Varying an antibody Fv against a Corynebacterium XRE regulator

The target is an XRE family transcriptional regulator from Corynebacterium, or possibly one domain of it. Its binding site is largely helical and mixes hydrophobic side chains with charged ones.

Target sequence: MTNATHLAGVIPAWEVRHRIQRAREVAGLRQPQLAEAIGVSRATLANVEQGVREPRRGELIAIAFATGVDLQWLETGNAPAGNDPEGGVMVGHQGLEPRTR

Starting antibody: VH: EVQLVESGGGLVQPGGSLRLSCAASGFTVSLYPMNWVRQAPGKGLEWVGEIRNIANKSTTHYAESVKGRFTISRDDSKNSLYLQMNSLKTEDTAVYYCARQVYGYSPDVGGKNLLNPWGQGTTVTVSS VL: DIVMTQTPLSLSVTPGQPASISCKSSQSLLHRYGFTFLNWVLQKPGQSPQRLIYEVSNRDSGVPDRFSGSGSGTDFTLKISRVEAEDVGVYYCMQILGHTTFGQGTKLEIK

Here is the predicted structure of the unmutated complex.
């Protein structure tokens, strides 16, 4: 073991519940507001954020639409090619972006 | 129960202005994309514009036929949507509907009535 | 803009017989999240429009099972297995992948 090993901190794993809470916070939503937007009770969302219940994929998709957060990141913790400037194409965000030529 | 009620329609001369209101109840309007859609007499449905939900920065987009003349806004404290129409033309004569946009995956889970709510419409007539 | 083209623009159908309405989009309606953003809307005489089917094939609550939607990519179909008098009105396909656009409408009449 080298001294460099003692200087390395532990990197806690991001769980999906933490990413859901972060998505809500970035969107500026309180739990009751996000729960309304995704069609669940506030208690259900609280249980998901606390890790009491695993989110269903449909709930993750709804959270992505409601908060504007990327679904791949929400599901996996990995950004889609995050340094890609969206390939030089004009892209909107989730779902209702204007059509471009 | 989800409801949308449009108001503010009427008779106006070409070049005039009119402001339509859409009062929402049963849901929080800022959490959903909201749309204005119109229907000229005897014609089909035509999208007028949208305002996106607050999490998506409340951005607005318009049909080319109304861009620069119409402005969509939302007053979250009154749970209401507005359409400001300026420089009105006779071809703007229509029934105007507000509508909540629900993605294919409905946010109103749990057996509630998941209708895609449209209001009953408000009539705008632009005539000299 | 995504152009939606419906055929036919008018249908006259004997009660109890099937009806079929086609809708084609100028580009694929498949969203990168795996949803196909194609809805069907019915406007009955004297009423506001109401959604019948969302995401190609899912019936809204209260819509009879004689209505079915199908299709993918750019080609979509609404079928009514046995037309009833209450089915009269104008049917629109509607896309929400970009800003919303509608087909021209198909007027369904009895007889």
């Amino acid at each position: 073991m080298t001294n460099a090993t003692h200087l390395a901190g532990v990197i806690p794993a991001w769980e999906v519940r933490h990413r859901i809470q972060r998505a809500r916070e970035v969107a500026g939503l309180r739990q009751p507001q996000l729960a309304e937007a995704i069609g669940v009770s506030r208690a259900t969302l609280a249980n998901v954020e606390q890790g009491v219940r695993e989110p269903r994929r449909g709930e993750l998709i709804a959270i992505a639409f409601a908060t504007g957060v990327d679904l791949q990141w929400l599901e996996t913790g990995n950004a889609p090619a995050g340094n890609d400037p969206e390939g030089g194409v004009m892209v909107g965000h989730q779902g209702l972006e204007p059509r471009t030529r | 129960e989800v409801q949308l009620v449009e108001s503010g329609g009427g008779l106006v001369q070409p070049g005039g202005s009119l402001r339509l209101s859409c009062a929402a109840s049963g849901f929080t309007v800022s959490l959903y994309p909201m749309n204005w859609v119109r229907q000229a007499p005897g014609k089909g449905l035509e999208w007028v514009g949208e305002i996106r939900n607050i999490a998506n920065k409340s951005t607005t987009h318009y049909a080319e036929s109304v861009k620069g003349r119409f402005t969509i806004s939302r007053d979250d404290s009154k749970n209401s949507l507005y359409l400001q129409m300026n420089s009105l033309k006779t071809e703007d004569t229509a029934v105007y509907y507000c509508a909540r946009q629900v993605y294919g995956y409905s946010p109103d889970v749990g057996g509630k009535n998941l209708l895609n709510p449209w209001g009953q419409g408000t009539t705008v007539t632009v005539s000299s | 803009d995504i152009v939606m083209t419906q055929t036919p623009l008018s249908l006259s159908v004997t009660p109890g017989q099937p009806a079929s309405i086609s809708c084609k989009s100028s580009q694929s309606l498949l969203h990168r999240y795996g949803f196909t953003f194609l809805n069907w809307v019915l406007q009955k005489p004297g009423q506001s429009p109401q959604r019948l089917i969302y995401e190609v094939s899912n019936r809204d609550s209260g819509v009879p099972d004689r209505f079915s939607g199908s299709g993918s990519g750019t080609d979509f179909t609404l079928k009514i297995s046995r037309v009833e008098a209450e089915d009269v009105g104008v049917y629109y396909c509607m896309q929400i992948l970009g800003h919303t656009t509608f087909g021209q409408g198909t007027k369904l009449e009895i007889k």

Every structure and binding change here is computed by a model, not measured. Antibody residues carry H: for the heavy chain or L: for the light, target residues have no prefix, and numbering is sequential along each chain. Each mutant is made from the template, the best design so far.

The starting H:Leu31 rests against Gln33 and Glu36, and H:Ala55 against Thr67. Should H:Leu31Phe + H:Ala55Asn count as a gain in binding? No, the prediction is a large loss. The mutant cannot be placed reliably on the target, so no contacts explain the loss, and neither swap can be singled out.

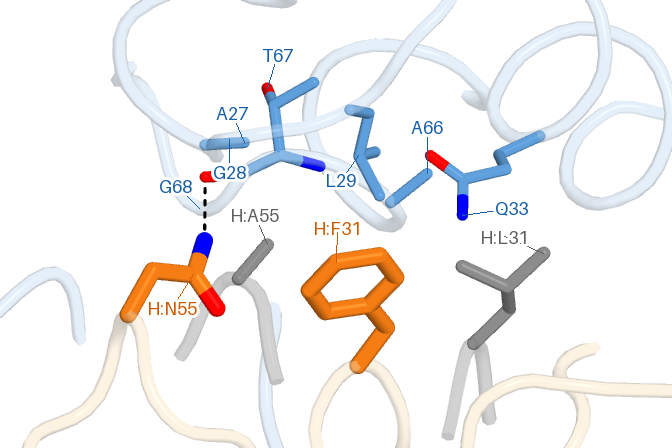
H:Leu31Phe + H:Ala55Asn near Gln33 and Thr67, with old side chains gray, new ones orange and target residues blue. In every panel, a dashed line is a polar contact in that particular model; a bond that most other predictions lack is treated as absent in the text.

L:Tyr33 lies against Phe65 and Leu71 and hydrogen-bonds to the Leu71 backbone. Would L:Tyr33Leu raise or lower binding? It is expected to lower it sharply. The new contacts are uncertain, but leucine has neither an aromatic ring nor a hydroxyl, so hydrophobicity alone is probably not enough here.

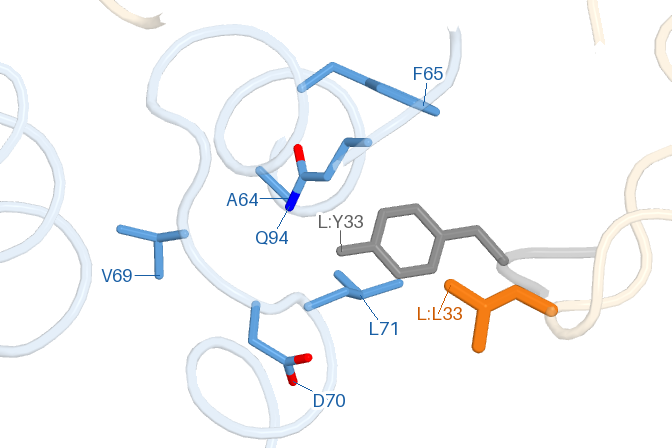
L:Tyr33Leu, laid onto the template's pose, beside Phe65 and Leu71.

H:Asp108 only grazes Gly39. Would H:Asp108Leu hurt the antibody's grip? No, predicted binding holds steady, and the template stays. The antibody shifts, leucine settles against Gly58, and H:Ala55 loses its contact with Thr67. The gain and loss may simply cancel.

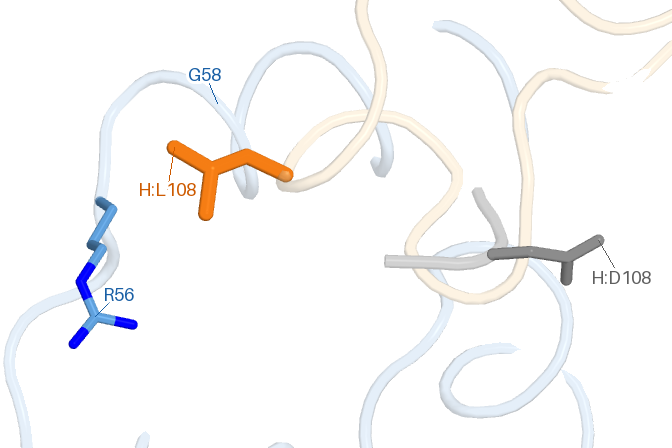
H:Asp108Leu near Arg56 and Gly58, with the template laid onto the new pose.

What is the verdict on L:Tyr33Thr, which puts a small polar residue in place of the ring touching Phe65 and Leu71? Unfavorable: computed binding is weaker. No dependable pose emerges. Threonine keeps a hydroxyl on a much shorter side chain, so this result and the leucine one both suggest that tyrosine's reach and flat ring matter.

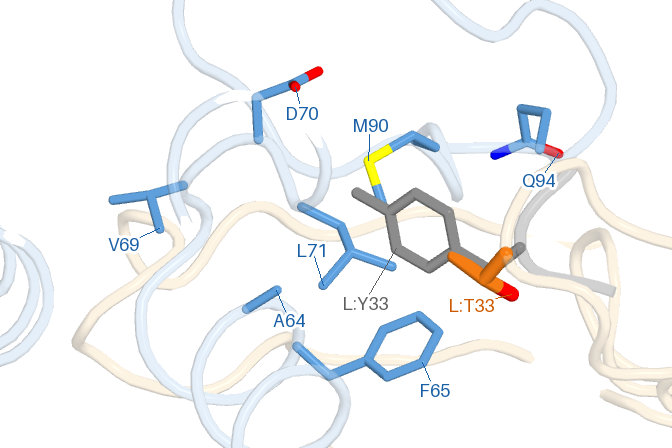
L:Tyr33Thr beside Phe65, Asp70 and Leu71.

H:Ala55 touches Thr67, while H:Pro107 has no lasting target contact. Does H:Ala55Trp + H:Pro107Tyr improve the fit? No, modelled binding worsens greatly, and the pose is unresolved. Tryptophan might crowd the surface around Thr67, or losing proline might loosen the third heavy-chain loop, but the effects cannot be separated.

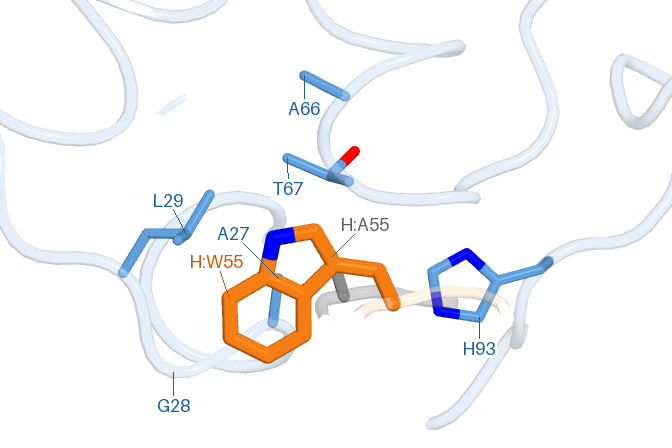
H:Ala55Trp near Ala66 and Thr67.

Should H:Leu31Tyr, changing only the leucine that meets Gln33 and Glu36, be considered a gain in binding? No, it is predicted to lose a great deal. There is no trustworthy pose to inspect, though a long, rigid ring may fit poorly against this helix where leucine can lie along the target's side-chain carbons.

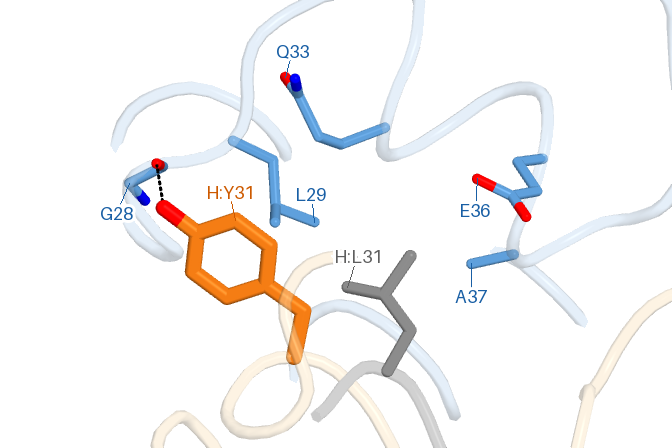
H:Leu31Tyr beside Gln33, Glu36 and Ala37.

Near that leucine, H:Thr28 hydrogen-bonds to Glu36 through both backbone and side chain. Would H:Thr28Phe + H:Leu31Tyr raise or lower binding? Lower it greatly, the model predicts, with no reliable pose. Phenylalanine lacks threonine's hydroxyl, but the tyrosine swap is already very costly alone, so the share due to H:Thr28Phe is unknown.

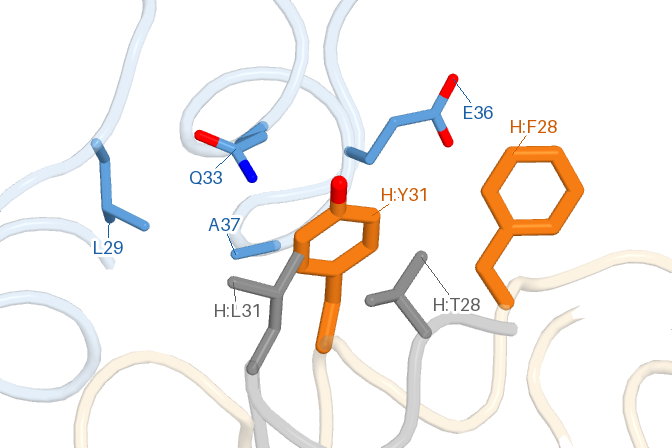
H:Thr28Phe + H:Leu31Tyr near Gln33 and Glu36.

L:Phe35 presses against Ile61 and Phe65. Would L:Phe35Leu hurt the grip? No, predicted binding improves greatly, and this mutant becomes the template. Leucine only brushes those residues, but the antibody repositions: H:Tyr32 meets Ala37, H:Asn56 hydrogen-bonds to the Phe65 backbone, and L:Tyr33 reaches Ala64. The smaller side chain probably lets both chains seat better.

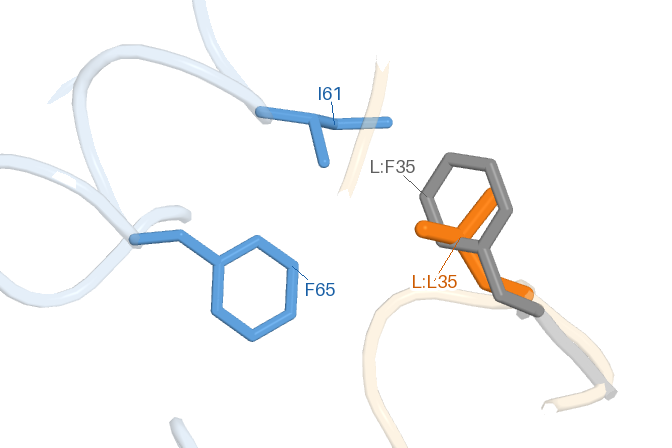
L:Phe35Leu beside Ile61 and Phe65.

L:Leu97 makes only glancing contact with Glu97 and Arg99. What is the verdict on L:Leu97Phe? Unfavorable: binding is expected to weaken. Phenylalanine finds no stable partner, and the pose moves. L:Tyr33 gains contacts with Asp70 and Gln72, including a hydrogen bond to Asp70, but leaves Ala64. L:His31 comes off Phe65, and the salt bridge from L:Arg32 to Asp70 breaks. These losses plausibly outweigh the gains.

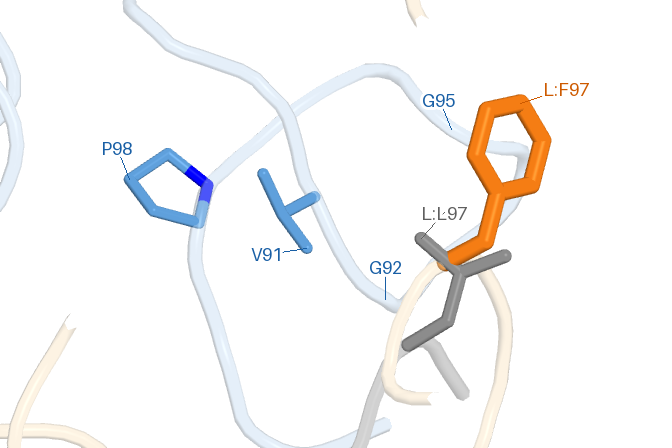
L:Leu97Phe near Val91, Gly95 and Pro98.

Neither H:Gly111 nor H:Asn113 consistently touches the target. Does H:Gly111Ser + H:Asn113Ile improve complementarity? Yes, computed binding improves, and both swaps join the template. In the adjusted pose, serine skims Gly58 and Ile61, and isoleucine lies against Phe65. H:Tyr105 gains packing with Arg56 and Gly58, plus a backbone-to-backbone hydrogen bond with Ile38. Extra hydrophobic cover for Phe65 is a plausible reason, although neither swap is tested alone.

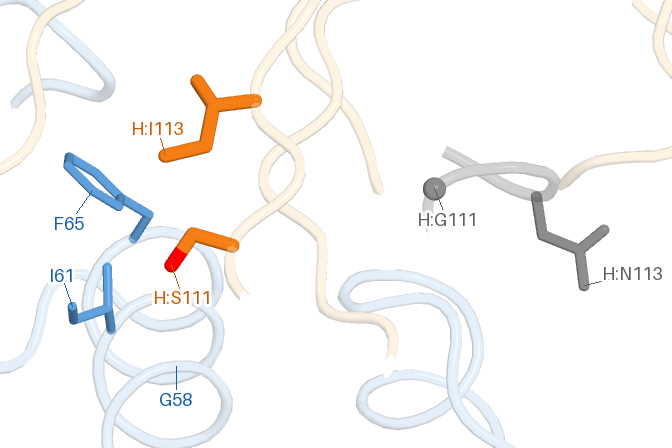
H:Gly111Ser + H:Asn113Ile near Gly58, Ile61 and Phe65, with the earlier antibody laid onto the new pose.

L:His31 also leans on Phe65. Should L:His31Arg count as a gain in binding? No, the predicted loss is large. Arginine merely grazes Glu86 and Val91, and as the antibody moves, L:Tyr33 loses Ala64, Phe65 and its hydrogen bond to Leu71. A long, charged side chain seems a poor substitute for the compact ring that may help seat this loop.

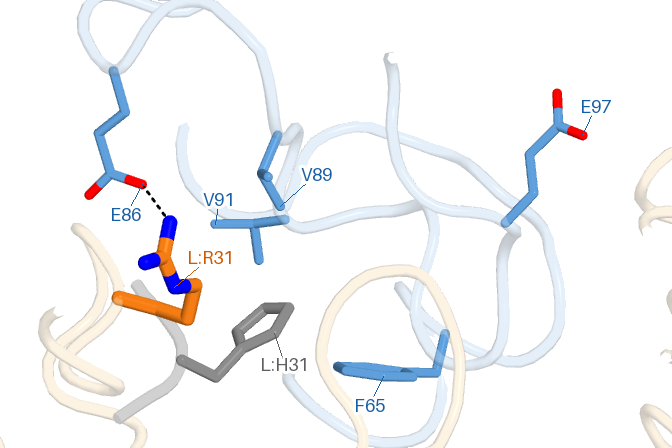
L:His31Arg with Phe65, Glu86 and Val91.

H:Asn56 hydrogen-bonds to the Phe65 backbone. Would H:Asn56Leu raise or lower binding? Neither: it is expected to stay about the same, and the template keeps asparagine. The pose shifts, leaving leucine in light contact with Phe65, Thr67, Gly68 and Gly92. Its side chain cannot make the hydrogen bond, which suggests that bond is dispensable.

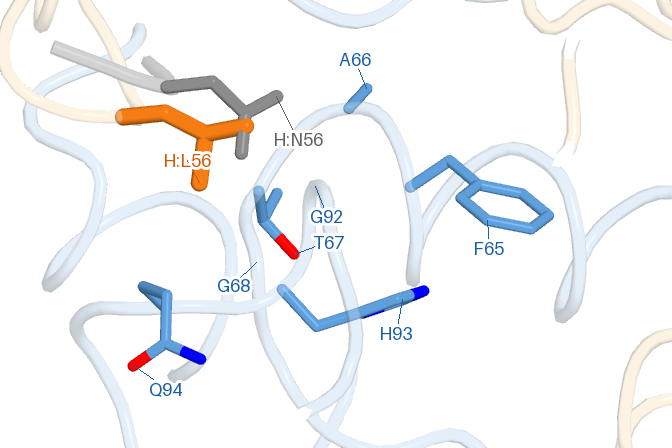
H:Asn56Leu near Phe65, Thr67, Gly68 and Gly92.

H:Thr28 bonds to Glu36, while H:Tyr105 bonds to the Ile38 backbone and lies across Arg56, Gly58 and Glu59. Would H:Thr28Tyr + H:Tyr105Asp hurt the grip? Yes, modelled binding weakens greatly. H:Tyr28 keeps only the backbone bond to Glu36. Aspartate retains the packing, forms a salt bridge with Arg56 and bonds to the Glu59 backbone, but loses Ile38 and sits near Glu59's negative charge. The shifted pose also brings H:Tyr103 onto Ala66 and H:Ser111 onto Ile61. Repulsion and lost hydrogen bonds may outweigh these additions, though either swap could be responsible.

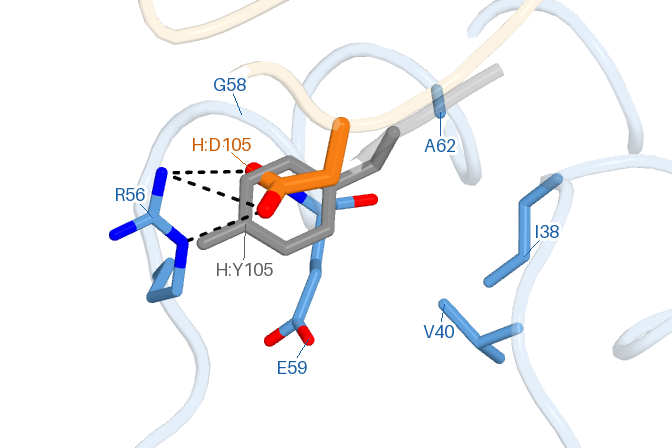
H:Tyr105Asp near Ile38, Arg56 and Glu59.

H:Leu31 still rests on Gln33 and Glu36, and H:Ser111 skims Gly58 and Ile61. Does H:Leu31Lys + H:Ser111Tyr improve the fit? No, predicted binding is much worse. Lysine might seem a natural partner for Glu36, but no reliable pose shows such a pairing. The cause could be the loss of leucine, the bulk of tyrosine or both.

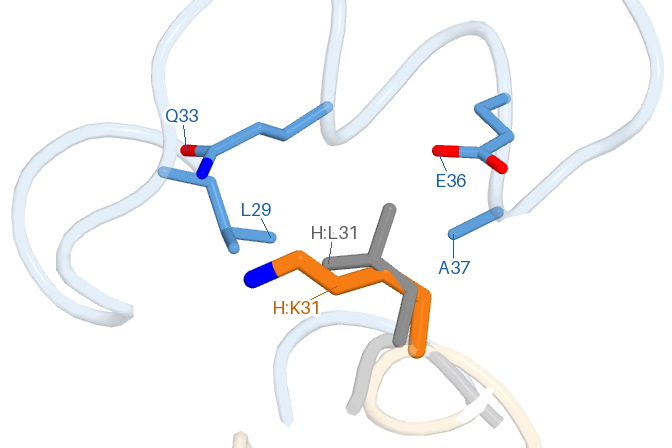
H:Leu31Lys beside Gln33 and Glu36.

H:Tyr103 sits against Phe65. What is the verdict on H:Tyr103Asn? Indifferent: computed binding shows no real change, and the template keeps tyrosine. Asparagine still meets Phe65 after the pose adjusts, so this contact apparently does not require a ring.

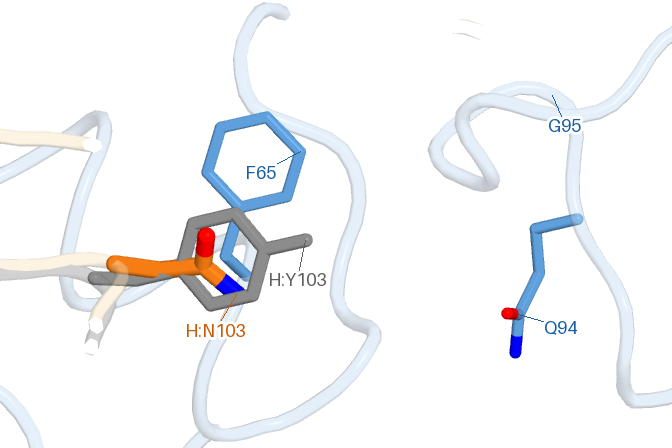
H:Tyr103Asn near Phe65, Gln94 and Gly95.

The best design overall carries L:Phe35Leu + H:Gly111Ser + H:Asn113Ile. It is predicted to bind far better than the starting antibody, and its interface is modelled with confidence.

Its sequence: VH: EVQLVESGGGLVQPGGSLRLSCAASGFTVSLYPMNWVRQAPGKGLEWVGEIRNIANKSTTHYAESVKGRFTISRDDSKNSLYLQMNSLKTEDTAVYYCARQVYGYSPDVGSKILLNPWGQGTTVTVSS VL: DIVMTQTPLSLSVTPGQPASISCKSSQSLLHRYGLTFLNWVLQKPGQSPQRLIYEVSNRDSGVPDRFSGSGSGTDFTLKISRVEAEDVGVYYCMQILGHTTFGQGTKLEIK

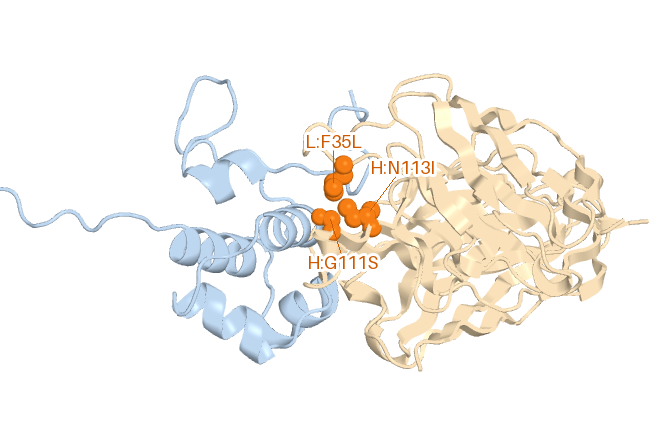
The whole complex, with the target pale blue, the antibody pale orange and side chains that differ from the start as orange spheres.

What does this target want from a binder? The predictions favor surrounding Phe65 with rings and hydrophobic side chains, here L:His31, L:Tyr33, L:Phe37, H:Tyr103 and H:Ile113, the last introduced together with H:Ser111. Tyrosine is preferred at L:33, where it also bonds to the Leu71 backbone, whereas H:103 tolerates asparagine. Next to Ile61, leucine suits L:35 much better than phenylalanine.

Around that core, the favored design holds Glu36 with H:Thr28, H:Leu31 and H:Tyr32, pairs the positive L:Arg32 with Asp70, and lays H:Tyr105 across Arg56, Gly58 and Glu59. Leucine at H:56 or H:108 makes little difference. The predictions argue against tyrosine at H:31, arginine at L:31, leucine or threonine at L:33, and phenylalanine at L:97. On the weaker evidence of paired swaps, they also discourage other replacements of H:Leu31, large rings at H:28, H:55, H:107 or H:111, and a negative charge beside Glu59.